The target is a DUF2000 domain-containing protein from Spirochaetota.

Target sequence: MKIAIIINEVLPCGLVSNTAAVLGISLGKAFPDIVRESVYDSAGNEFVGITCLNIPILSATGEKLKEIAGKVQQDEEIFSIPFIEVAQRCRDYDSYKECLLKMPPEQVAYSGLALVGPDKKVSRYTGALPLVR

Starting nanobody, numbered sequentially along the chain: EVQLVESGGGLVQAGGSLRLSCVASGINISNHRMAWYRQPPGNERDWVATISAVGTKYADSVKGRFTVSRDNAKNTLYLQMNSLEPEDTATYYCWDLLVDIWGQGTLVTVSS

Modelled complex:
Amino acid sequence: MKIAIIINEVLPCGLVSNTAAVLGISLGKAFPDIVRESVYDSAGNEFVGITCLNIPILSATGEKLKEIAGKVQQDEEIFSIPFIEVAQRCRDYDSYKECLLKMPPEQVAYSGLALVGPDKKVSRYTGALPLVR
Amino acid sequence: EVQLVESGGGLVQAGGSLRLSCVASGINISNHRMAWYRQPPGNERDWVATISAVGTKYADSVKGRFTVSRDNAKNTLYLQMNSLEPEDTATYYCWDLLVDIWGQGTLVTVSS
């Protein structure tokens, strides 16, 4: 199993960080078992469990993000989590729901996309993408 | 060793029902994203249904007729198939995304 997070290259650093954090929360809910048990140092101090998986943070254009999102919707071996630009601009979740419901599909803009699936399939969608700098 | 073993397939008349089971060993599946696929004779595998920590999803061809569920105490995934049609004839497989493992399959034959 492989995870990748793809973030819109135009986002400023603060929104890159927020996008990755929001997607990470949704990933943890969808795949609770990727968060492992607590670990301890030699003095017995607890370090609360984190994910056991590497999560590369990749960069793409908004057009490429939209292309990948459309392709993975037709691929049931890929689990995807979209983070839409309008979600970052709305004051609350109810406003986001209302805005998205009225939005034509061609107007949907992606701030980020998380992908989870078999290693080869995730690599097929992400292999040409650079890491976020 | 991690294994998935399907069972509950068989011959059934159109309009009938079957419940398929997928028993997991070597892993706890209680929160895993798992799916049922089916392979009709001479065709590719088609997605049927998915269960995960966040919900369930179904192929259009089976919505309202099939229900995927999980029994954590038995470490078992189920597919309840109702109102079966001849087009549902296939070998049914369970799949676990986290470990990327498939079962051996169970044959369902629906006669008209």
């Amino acid at each position: 199993m492989k995870i990748a997070i793809i973030i819109n290259e135009v986002l400023p650093c603060g929104l890159v960080s927020n996008t990755a954090a929001v997607l990470g929360i949704s990933l943890g809910k969808a795949f609770p078992d990727i968060v492992r048990e607590s670990v301890y140092d030699s003095a017995g101090n607890e370090f609360v469990g984190i994910t056991c998986l590497n999560i590369p943070i990749l960069s793409a254009t908004g057009e490429k993000l939209k292309e990948i999102a459309g392709k993975v919707q037709q691929d049931e071996e890929i689990f995807s989590i979209p983070f839409i630009e309008v979600a970052q601009r709305c004051r609350d979740y109810d406003s986001y729901k209302e805005c998205l419901l009225k939005m034509p599909p061609e107007q949907v803009a992606y701030s980020g996309l998380a992908l989870v699936g078999p290693d080869k399939k995730v690599s097929r969608y992400t292999g040409a993408l650079p890491l976020v700098r | 060793e991690v294994q998935l073993v399907e069972s509950g397939g068989g011959l059934v008349q159109a309009g009938g029902s079957l419940r398929l089971s997928c028993v997991a060993s070597g892993i706890n599946i209680s929160n895993h994203r798992m799916a049922w696929y089916r392979q009709p004779p001479g065709n590719e595998r088609d997605w049927v249904a998915t269960i995960s920590a966040v919900g369930t999803k179904y192929a259009d061809s089976v919505k309202g007729r099939f229900t995927v569920s999980r029994d954590n105490a038995k470490n078992t995934l189920y597919l309840q198939m109702n109102s079966l049609e001849p087009e549902d004839t296939a070998t049914y497989y369970c799949w676990d995304l986290l470990v990327d493992i498939w079962g051996q399959g169970t044959l369902v034959t629906v006669s008209s």

All structures and binding effects here are model predictions, and experiments might show something different.

Q: What does R33L+L97M, in the binder's CDR1 and CDR3, do?

A: It is predicted to weaken binding. Originally, binder R33 lies against target F31 and F79, and binder L97 against target M1, F31, G117 and P118. The variant cannot be placed reliably, so its new contacts are unknown. The starting design stays.

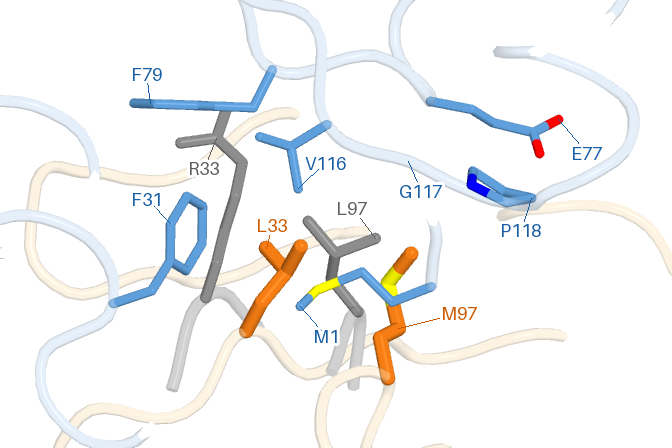
R33L+L97M near target M1, F31, F79 and P118, with old side chains gray, new ones orange and target residues blue. Dashes in these pictures mark polar contacts in a single prediction; the text counts only contacts that most of the models share.

Q: What if R33L is paired with D100N in CDR3?

A: This is also a predicted loss, with an uncertain pose. Leucine shortens the side chain facing target F31 and F79, while asparagine removes the charge beside target P118. R33L is common to both losses, but is never tested alone.

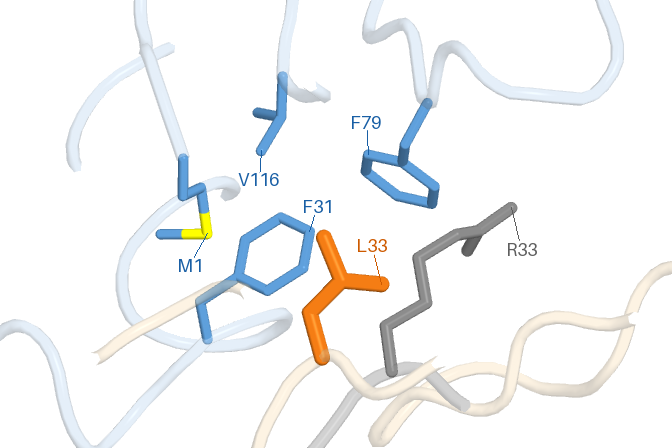
R33L with target M1, F31, F79 and V116.

Q: How does N31Y+L97S fare?

A: Binding is predicted to weaken, and no dependable pose emerges. Binder N31, in CDR1, originally touches target P32. Tyrosine adds bulk there, while the small, polar serine may give up leucine's nonpolar contacts.

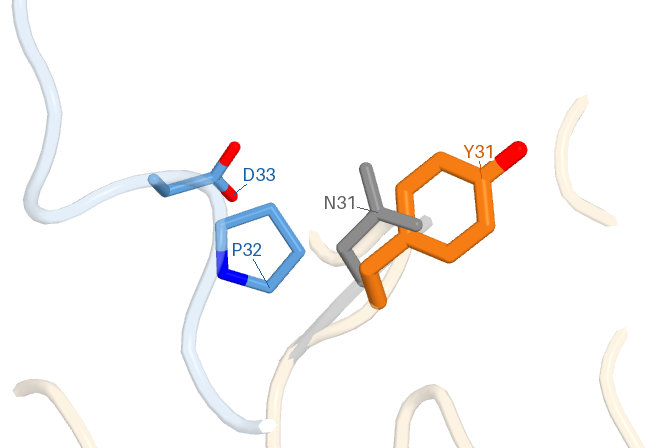
N31Y, overlaid on the earlier design's pose, with target P32 and D33.

Q: What about L97Y alone?

A: The single mutation gives a predicted loss. Its pose is unresolved, but a large, rigid ring may fit poorly where leucine nestles among target M1, F31, G117 and P118.

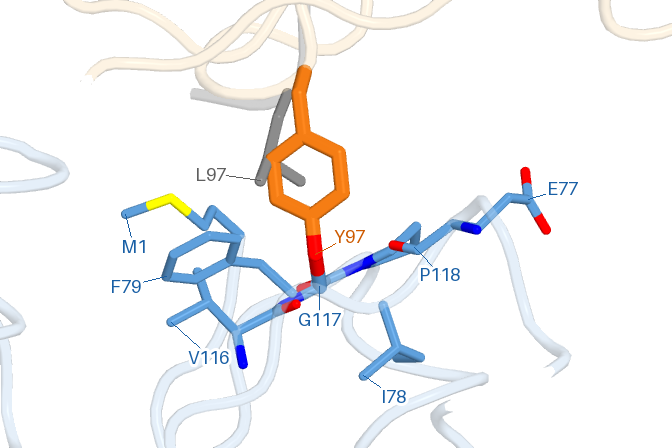
L97Y with target M1, F79, V116, G117 and P118.

Q: And L97F, the same ring without the hydroxyl?

A: It too is predicted to weaken binding, again without a trustworthy pose. Tyrosine's hydroxyl is therefore unlikely to be the whole problem. Size or shape seems to matter at this largely nonpolar site.

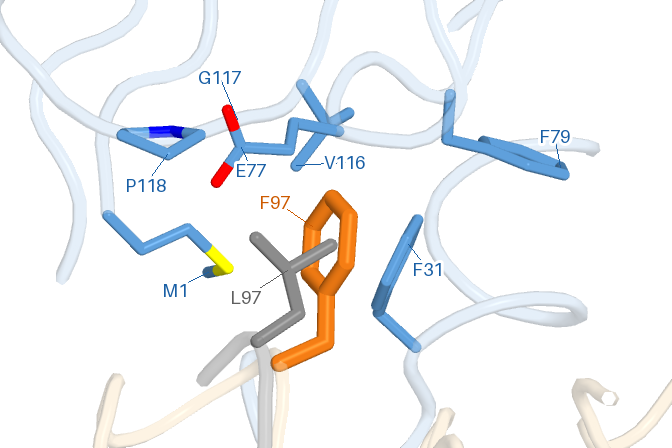
L97F with target M1, F31, G117 and P118.

Q: What happens with H32N+L97Y?

A: The result is a predicted loss. Binder H32, in CDR1, starts with a hydrogen bond to target D33, and the pose is too uncertain to show whether asparagine keeps it. Since L97Y loses alone, this says little about H32N.

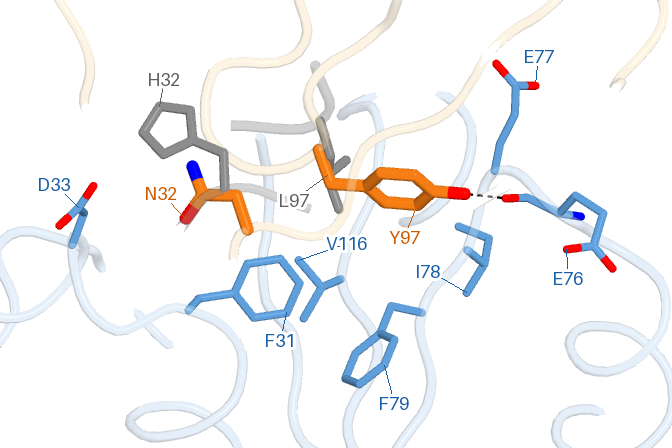
H32N+L97Y with target F31, D33, F79 and V116.

Q: What does R33G+L98F do?

A: Weaker binding is predicted, with no clear placement. Glycine removes the side chain that covers target F31 and F79, and phenylalanine enlarges the CDR3 residue touching target M1. Either could be responsible.

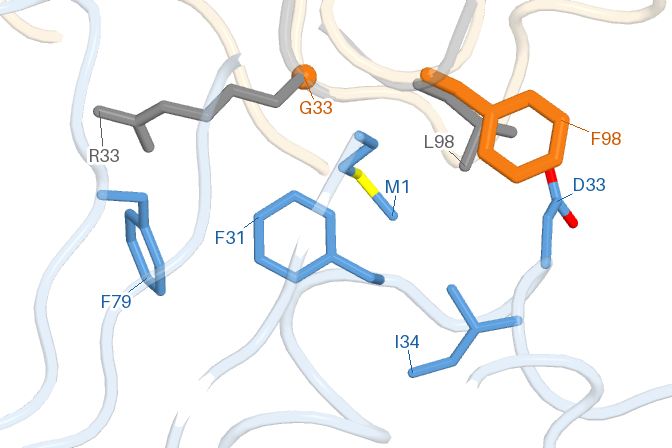
R33G+L98F, overlaid on the earlier design's pose, with target M1, F31 and F79.

Q: How about N31V+D100Q?

A: This pair brings a predicted loss and an unsettled pose. Valine removes a polar amide beside target P32, and glutamine replaces the short acid at target P118 with a longer, neutral group. Their effects cannot be separated.

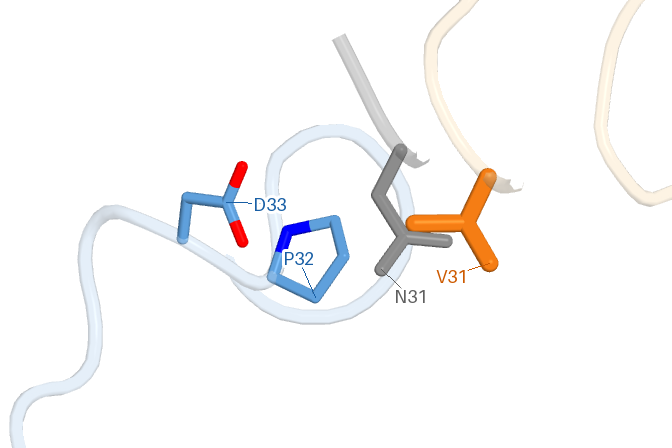
N31V with target P32 and D33.

Q: What comes of R33Y+K57R, spanning CDR1 and CDR2?

A: Predicted binding is essentially unchanged. Binder Y33 keeps arginine's contacts with target F31 and F79, plausibly because its ring also offers a flat face. Binder K57 forms a salt bridge with target E76, whereas R57 only grazes it here. The starting design remains the best design so far.

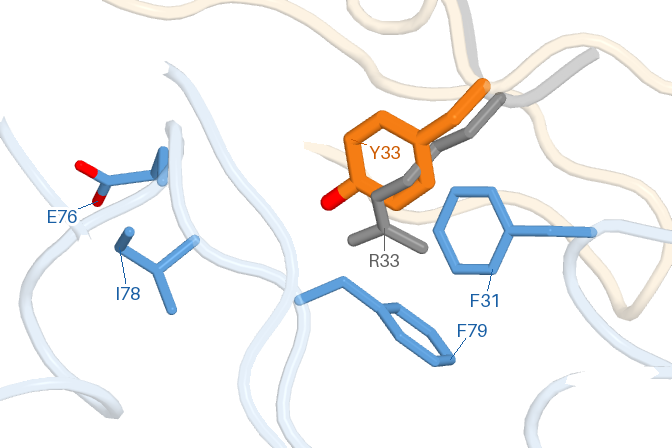
R33Y with target F31, E76, I78 and F79.

Q: What is the effect of H32R+W95Y?

A: It is predicted to weaken binding. Arginine could in principle pair with target D33, the histidine's partner, but the pose is too doubtful to tell. In CDR3, tyrosine offers less surface than the tryptophan resting against target E77 and P118.

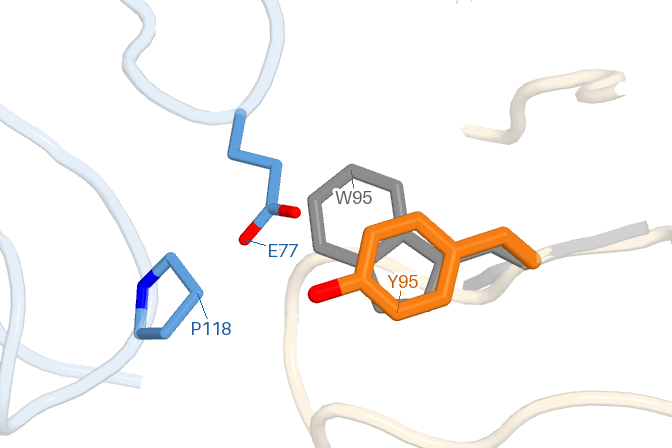
W95Y, overlaid on the earlier design's pose, with target E77 and P118.

Q: What does A53V in CDR2 do?

A: It gives a predicted gain. Alanine touches target A30 and P32, while valine here holds only A30, so the contacts do not explain the result. Its extra methyl groups may fit more snugly against the target helix. A53V is carried forward.

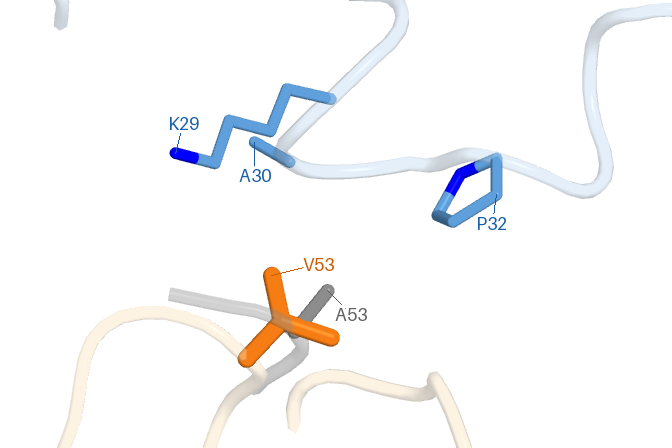
A53V with target K29, A30 and P32.

Q: With V53 in place, how does S30K+K57R fare?

A: The pair is predicted to strengthen binding. Binder S30, in CDR1, has no steady contact, whereas K30 brushes target D33. Binder R57 keeps the salt bridge to target E76, and binder L98 now also reaches target F31. Positive charge near both acids may help, though neither mutation is isolated. Both are kept.

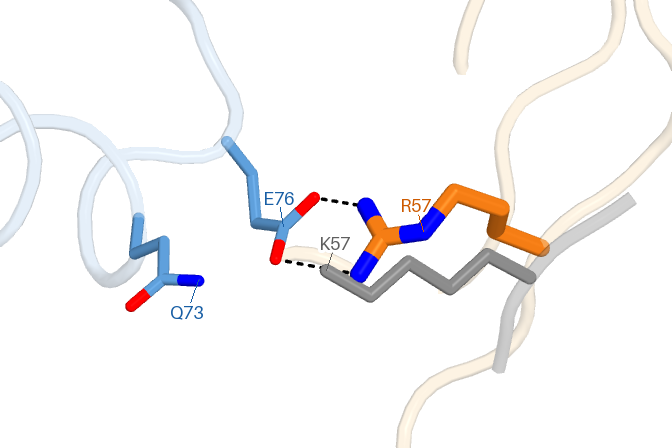
K57R with target Q73 and E76.

Q: What about N31Q+L97F on this design?

A: The predicted loss is large, and the pose unreliable. In the best design so far, binder N31 touches target P32 and hydrogen-bonds to target D33, a geometry that the longer glutamine may disrupt. L97F, already unfavorable alone, replaces the leucine against target M1, F31 and G117.

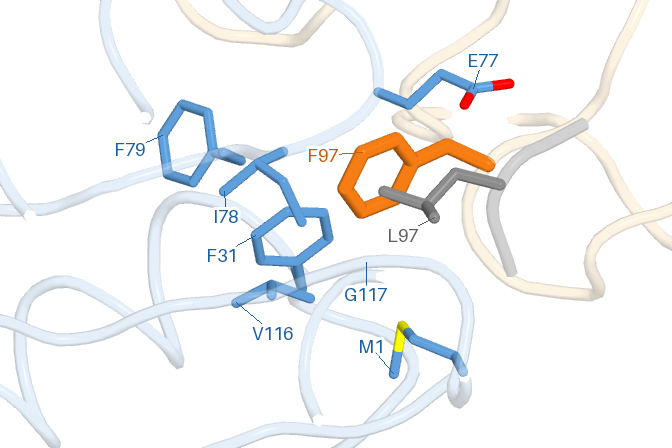
L97F with target M1, F31, V116 and G117.

Q: What happens with V54M+L98H, in CDR2 and CDR3?

A: This variant earns a predicted gain. Binder M54 touches target A30 as valine does, and binder H98 keeps leucine's contacts with target M1 and F31. Binder V53 also regains its contact with target A30. A closer fit along that helix is possible, but the largely unchanged contacts cannot assign credit. Both mutations join the best design so far.

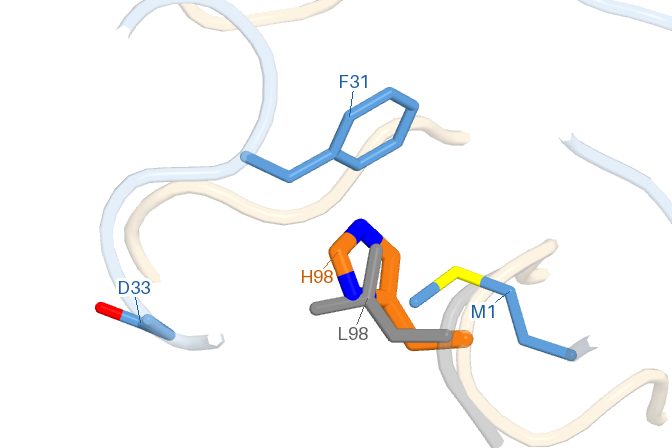
L98H with target M1, F31 and D33.

Q: How does R33W+H98F fare?

A: It is predicted to weaken binding sharply. Both binder positions touch target F31, with R33 also meeting F79 and H98 meeting M1. Two larger rings might crowd this shared patch, though there is no firm pose to confirm it.

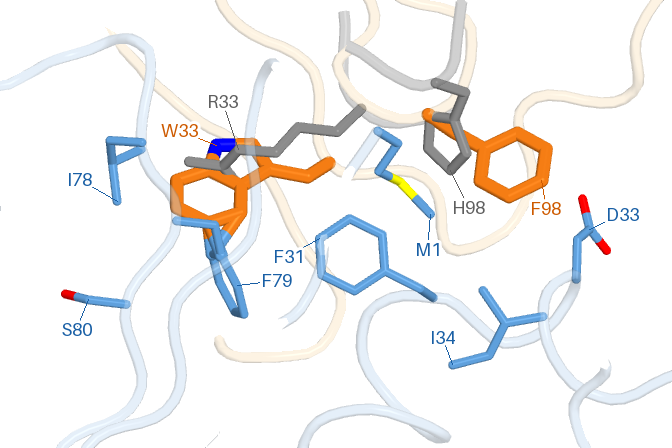
R33W+H98F with target M1, F31, D33 and F79.

Q: And H98I alone?

A: Predicted binding stays about level. Isoleucine touches target M1 and F31 just as histidine does, suggesting that neither a ring nor a polar group is essential here. H98 is retained.

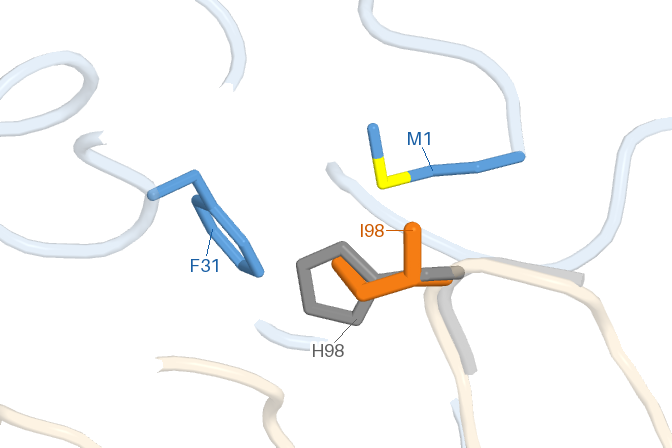
H98I with target M1 and F31.

Q: What does R57L+D100E do?

A: A large predicted loss follows, with no convincing pose. Leucine cannot form arginine's salt bridge to target E76, a plausible cause. However, glutamate also lengthens the side chain at target P118 and may contribute.

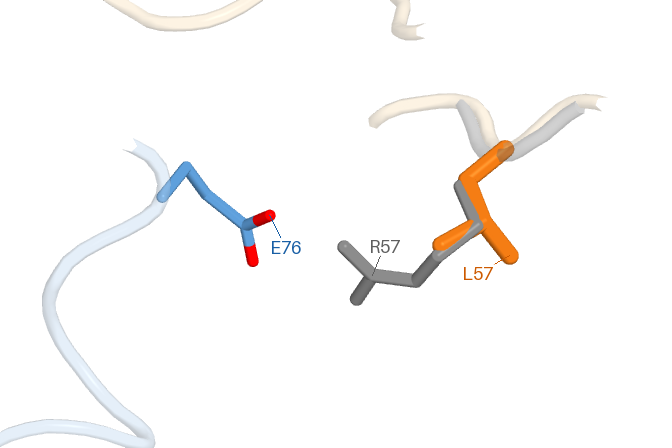
R57L, overlaid on the earlier design's pose, with target E76.

Q: What comes of L97I+D100N?

A: Binding is predicted to weaken. Binder L97 touches target M1, F31 and G117, whereas I97 touches V116 and G117. Binder N100 still meets target P118. Isoleucine's earlier branch point may cost it the M1 and F31 contacts, though the lost charge at binder position 100 could also matter. Neither mutation is kept.

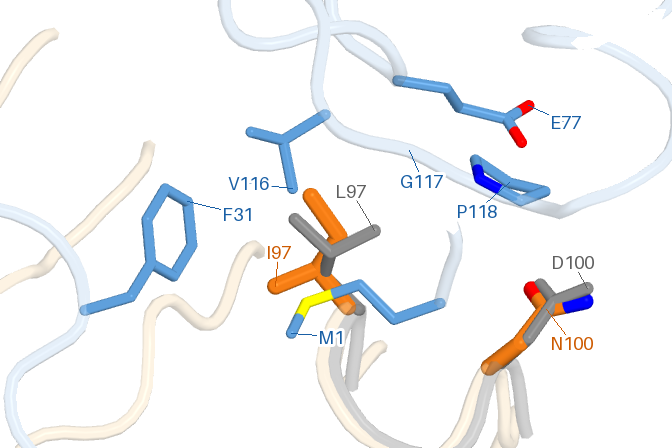
L97I+D100N with target M1, F31, V116, G117 and P118.

The best design overall carries S30K+A53V+V54M+K57R+L98H. It shows a large predicted gain over the start, with moderate confidence in the modelled interface.

Final sequence: EVQLVESGGGLVQAGGSLRLSCVASGINIKNHRMAWYRQPPGNERDWVATISVMGTRYADSVKGRFTVSRDNAKNTLYLQMNSLEPEDTATYYCWDLHVDIWGQGTLVTVSS

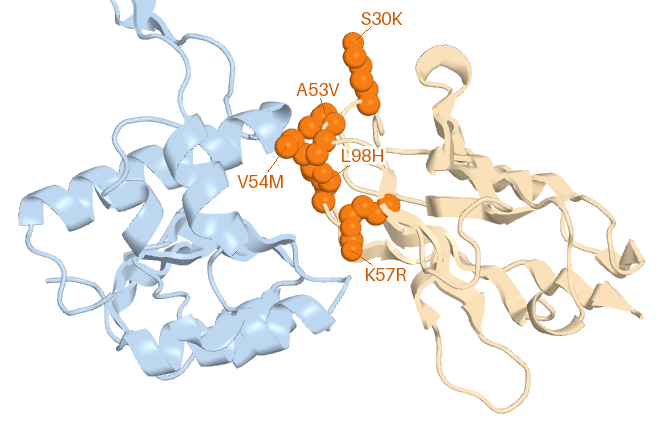
The final complex, with the target pale blue, the binder pale orange and side chains that differ from the start as orange spheres.

The predictions favor a binder that closely fits the target's nonpolar patch around M1, F31, F79 and G117. Leucine is preferred at binder position 97: aromatic rings lose on their own, and methionine, serine and isoleucine appear only in losing pairs. Binder position 33 suits arginine and seems to tolerate tyrosine, while variants with leucine, glycine or tryptophan there all lose. Binder position 98 accepts medium-sized histidine, leucine or isoleucine, with phenylalanine seen only in losing pairs.

Along the helix bearing target A30 and P32, the predictions favor valine at binder position 53, the only gain traced to a single mutation, with methionine fitting at 54. The target's acids are best met with complementary groups: a positive side chain at binder position 57 for E76, which binder W47 also touches, and binder N31 for D33, perhaps helped by binder K30. Binder W95 and D100, both against target P118, appear worth keeping, although they are changed only in pairs. Above all, the predictions argue against an aromatic ring at binder position 97 and, less directly, against losing the positive charge at 57.